User: The target is a YcfA family protein.

Target sequence: MDKLPVVSGREVVRRLEKVGFVFVRRKGSHMILRREVPPKMTLSVPDHKELKRRTLKSILRQVNLPVEEFERLK

Starting binder: GVTREERREIMRLLRQRIRILRAEAREVLKEVKTRRQRRELMRILRKHIRRLRRAARRGEGAEEDFLIILQEFLDKLDNLEDKIKREQ

All structures and binding effects discussed here are predicted rather than measured.

What does the binder mutation E64D do in the first step?

Reply: It is expected to make a much weaker binder, so the starting design remains the parent sequence. In helix 3, E64 forms salt bridges with the target's R25 and K27 and rests against I32. Aspartate keeps the charge with a shorter reach, but the variant has no reliable docked model, leaving the cause uncertain.

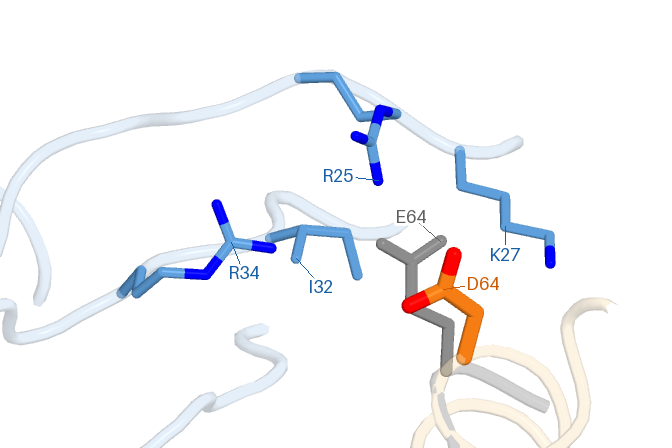
E64D overlaid on the parent's pose near target R25, K27, I32 and R34, with the old side chain gray, the new one orange and target residues blue. Here and below, any dashes link polar atoms that lie close in one sampled model; some don't hold up in repeat predictions, and the text doesn't count them.

User: What about L67Q+Q71N?

Reply: A stronger binder is predicted, and it becomes the parent sequence. In helix 3, Q71 touches only target H30, whereas the shorter N71 also meets P46 and hydrogen-bonds to S44, including its backbone. Q67 keeps leucine's contacts with target L43 and S44, trading T42 for a hydrogen bond to Q62. The new hydrogen bonds plausibly help, though neither mutation can take sole credit.

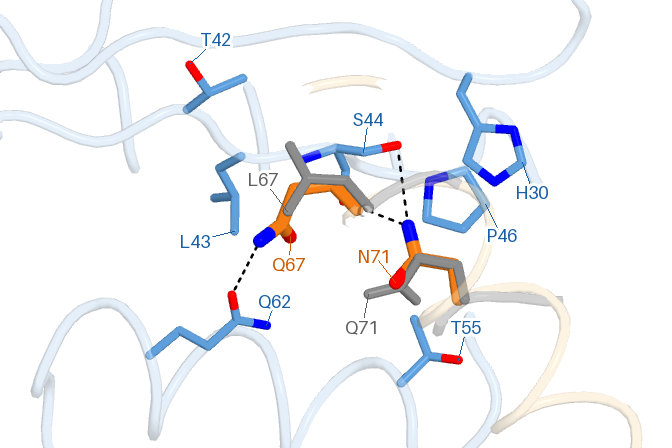
L67Q+Q71N with target H30, T42, L43, S44, P46 and Q62.

User: How does K85I compare with this new parent?

Reply: Predicted binding is about the same, so the parent stays. Isoleucine removes a positive charge near target R53, late in helix 3, but makes no lasting contact itself. That repulsion apparently costs little.

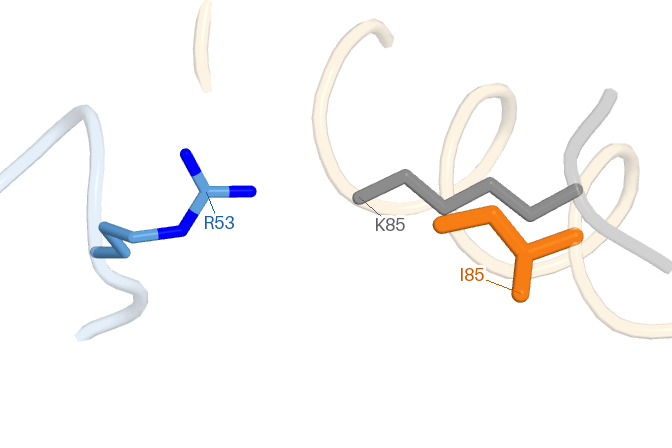
K85I beside target R53.

User: And D65E+E72T?

Reply: No real change in binding is expected, and neither helix 3 mutation is kept. Either acid at 65 pairs with target K27, while threonine at 72 gives up only a glancing contact with target H30.

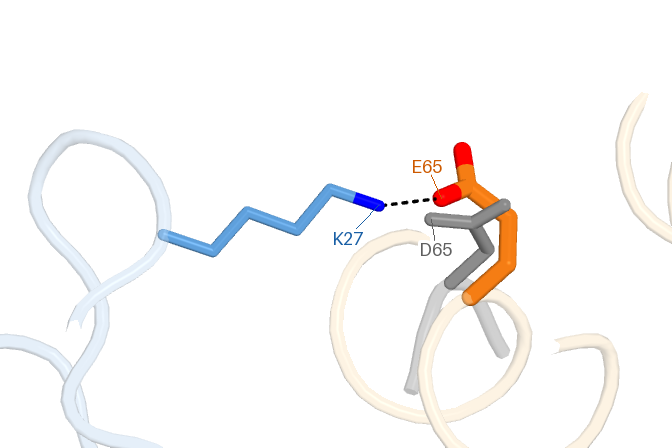
D65E beside target K27.

User: What happens with Q67M+D82E?

Reply: This is expected to be a weaker binder and is set aside. In helix 3, methionine still lies against target L43 and S44 but loses the hydrogen bond to Q62. Target R53 also loses its salt bridges to binder positions 82 and 78. Either set of losses could be responsible.

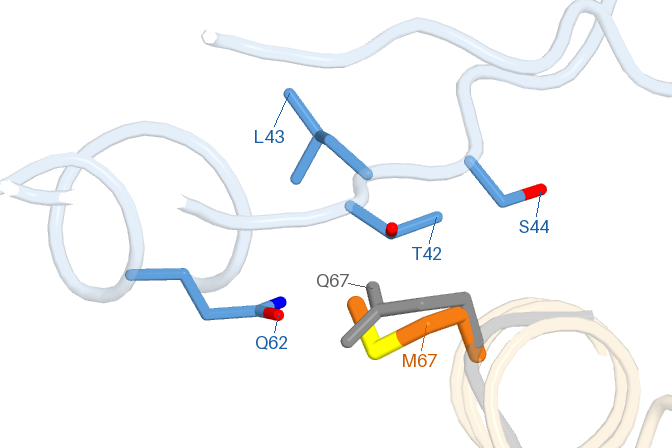
Q67M among target T42, L43, S44 and Q62.

User: How does E24D+D78Y fare?

Reply: The prediction is a much weaker binder, so the parent stands. D78 in helix 3 pairs with target R53 and R54 and hydrogen-bonds to the R54 backbone, whereas bulky, neutral tyrosine merely leans on R54. In helix 1, the shortened acid at 24 keeps target R61 but loses R54. Poorer charge pairing with these arginines is a likely cause, with each mutation's share unknown.

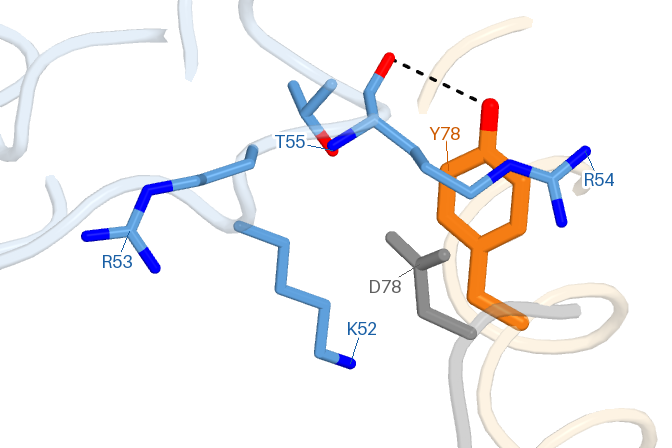
D78Y with target K52, R53, R54 and T55.

User: What does E72P do?

Reply: It gives a weaker predicted binder and is dropped. Losing E72's faint touch on target H30 hardly explains this, since threonine loses it too. More likely, proline, which lacks a backbone amide hydrogen, disturbs the middle of helix 3.

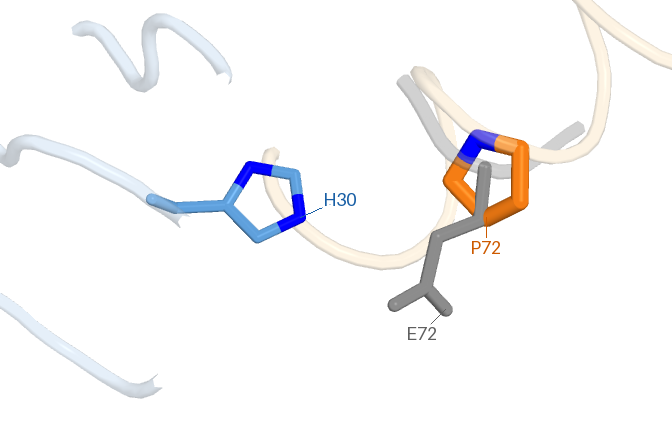
E72P near target H30.

User: And K33R?

Reply: Binding is expected to stay level, and the parent is unchanged. This binder position lies in a loop, where neither lysine nor arginine holds a contact with the target.

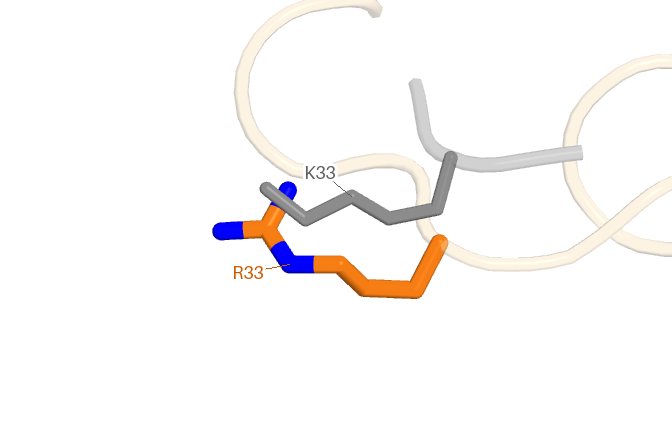
K33R, with no target residue close enough to draw.

User: What comes of I68L+L77F?

Reply: The pair is predicted to bind about as well as the parent and is not adopted. Leucine at 68 covers target K27 and H30 as isoleucine does, and either residue at 77 only grazes target R54. These helix 3 sites seem to tolerate such hydrophobic exchanges.

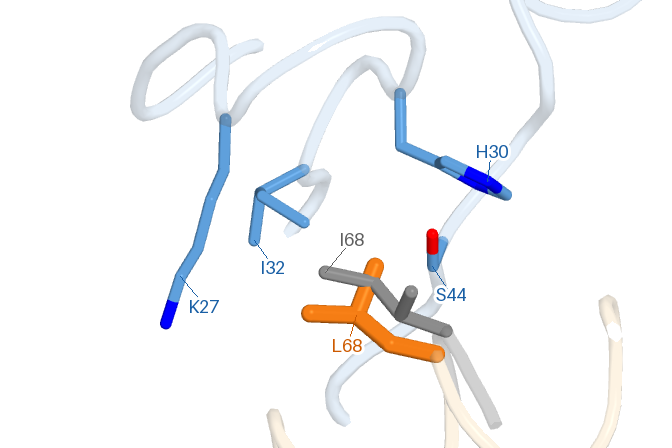
I68L with target K27, H30, I32 and S44.

User: What about N79D?

Reply: This is expected to be a much stronger binder, and it becomes the parent sequence. In helix 3, a hydrogen bond to target K52 turns into a salt bridge. Aspartate has nearly the shape of asparagine, so the gain probably comes from adding negative charge beside a basic patch. Nearby contacts shift too, with binder N71 and D75 both engaging target T55.

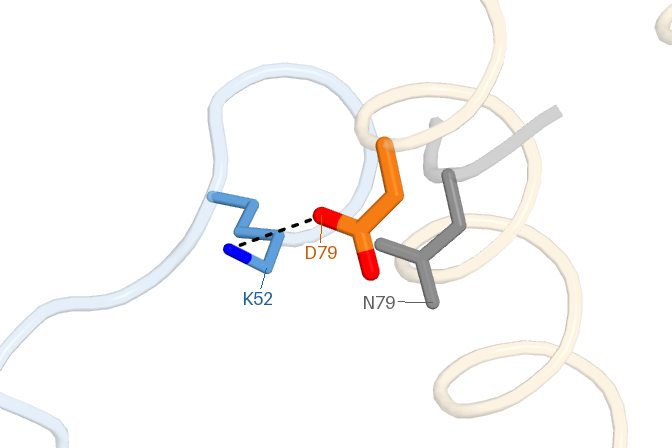
N79D beside target K52.

User: How does N71D+L74K do on that background?

Reply: A much weaker binder is predicted, and both mutations are discarded. In the parent's helix 3, N71 hydrogen-bonds to target H30 and the S44 backbone, while L74 lies against target R54. Lysine might repel that arginine, but the variant cannot be placed on the target with confidence, so this is conjecture.

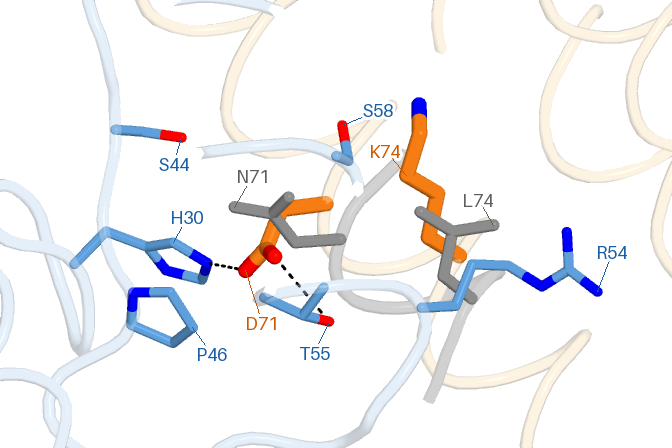
N71D+L74K with target H30, S44, P46, R54, T55 and S58.

User: And K33R+E60K?

Reply: Predicted binding hardly moves, so the parent is retained. Both positions sit in binder loops without stable target contacts before or after, which may be why even a charge reversal is tolerated.

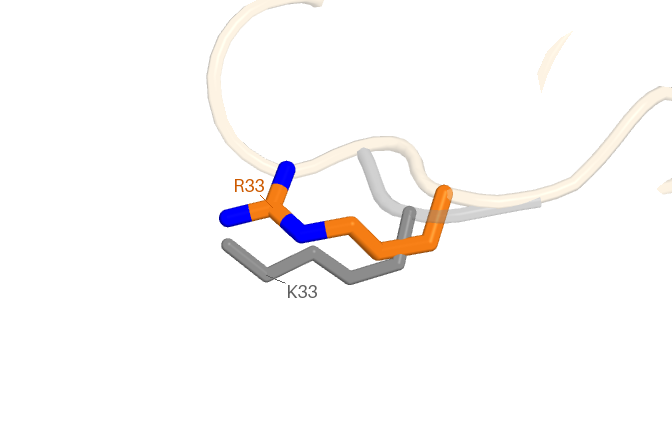
K33R, with no target residue within drawing range.

User: What does N71D do alone?

Reply: It is expected to be a much weaker binder by itself, so N71 stays. Aspartate still touches target H30 and P46 and hydrogen-bonds to S44, but the bonds to H30 and the S44 backbone disappear. Asparagine's amide can donate as well as accept hydrogen bonds, while a carboxylate only accepts and is costly to shield from water. This site therefore seems to prefer the neutral amide.

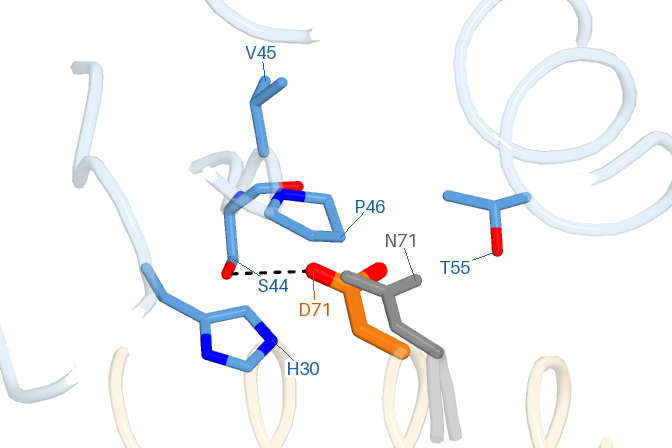
N71D among target H30, S44, V45, P46 and T55.

User: What is the effect of E64N+L70I?

Reply: Comparable binding is predicted, and the parent carries on. In helix 3, N64 exchanges the salt bridges to target R25 and K27 for a hydrogen bond to S44, and I70 loses a marginal contact with target S58. Those salt bridges look dispensable here, so losing them is not a sufficient explanation for the E64D result.

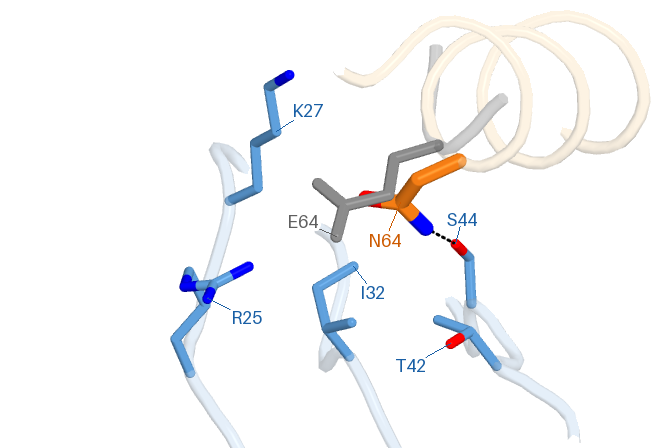
E64N with target R25, K27, I32, T42 and S44.

User: How about R17F+Q67L?

Reply: This step yields a stronger predicted binder, which becomes the parent sequence. Back at 67 in helix 3, leucine replaces glutamine's hydrogen bonds to target T42 and S44 with nonpolar contact against T42 and L43. Binder E64 also gains a salt bridge to target R34. Position 17 in helix 1 has no persistent target contact either way, so leucine's packing is the more visible explanation, but an indirect effect of F17 is possible.

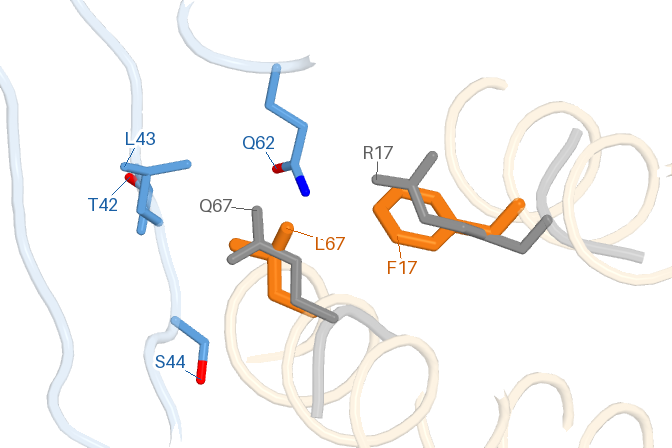
R17F+Q67L with target T42, L43, S44 and Q62.

User: What happens with D75N+D78Y?

Reply: The expectation is a much weaker binder, and the pair is rejected. In the parent's helix 3, D75 touches target K52 and hydrogen-bonds to T55, while D78 engages the side chains and backbone of target R53 and R54. No dependable bound structure emerges for the variant. Removing acids from this basic patch is a plausible cause, consistent with the other step containing D78Y.

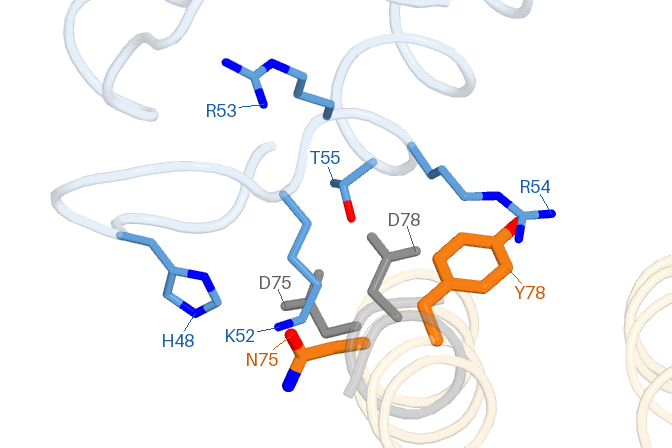
D75N+D78Y with target H48, K52, R53, R54 and T55.

User: And L70K+D75E?

Reply: It is modelled as a weaker binder, so the parent holds. In helix 3, K70 gains a hydrogen bond to target S58, which leucine only brushes. The longer E75 stays against target K52 but bonds to H48 instead of T55, and binder N71 loses its hold on T55 too. The new bonds apparently fail to make up for those lost, though the mutations are not tested separately.

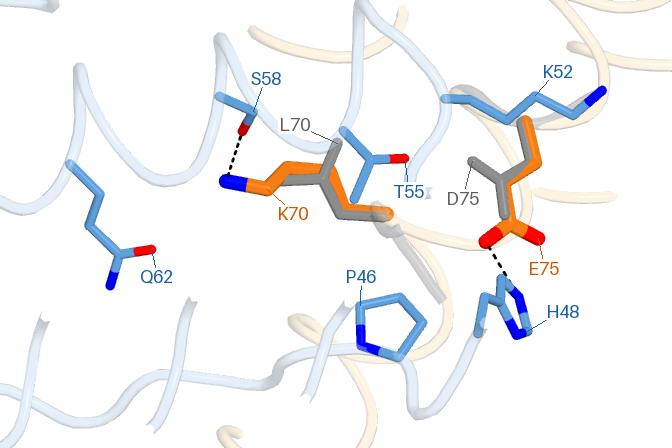
L70K+D75E with target P46, H48, K52, T55, S58 and Q62.

User: Which design is best overall, and what does this target want from a binder?

Reply: The best carries R17F+Q71N+N79D, with position 67 back at its original leucine, and is expected to be a much stronger binder than the start.

Final sequence: GVTREERREIMRLLRQFIRILRAEAREVLKEVKTRRQRRELMRILRKHIRRLRRAARRGEGAEEDFLIILNEFLDKLDDLEDKIKREQ

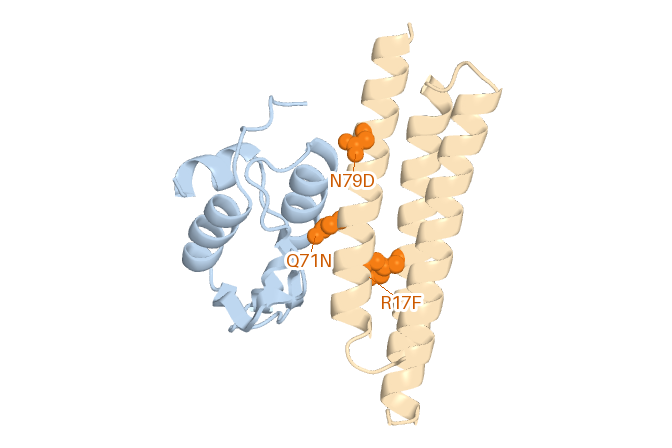
The final complex, with the target pale blue, the binder pale orange and side chains that differ from the start as orange spheres.

The predictions favor an acidic face on helix 3 against the target's K52, R53 and R54. Binder D78 sits at its center, supported by D75, D79, E81 and D82, with E24 joining from helix 1. Aspartate at 79 has the clearest individual benefit. At 71 they favor neutral asparagine, hydrogen-bonded to target H30 and the S44 backbone.

Hydrophobic binder residues complete the interface: L67 against target T42 and L43, I68 against target K27 and H30, and L74 and L77 against target R54. Binder E64 and D65 meet the basic patch around target K27, although asparagine at 64 is tolerated alongside L70I.

The predictions argue against aspartate at 64 or 71 and proline at 72. Less certainly, because the evidence comes from paired mutations, they also disfavor tyrosine at 78 and longer acids at 75 or 82.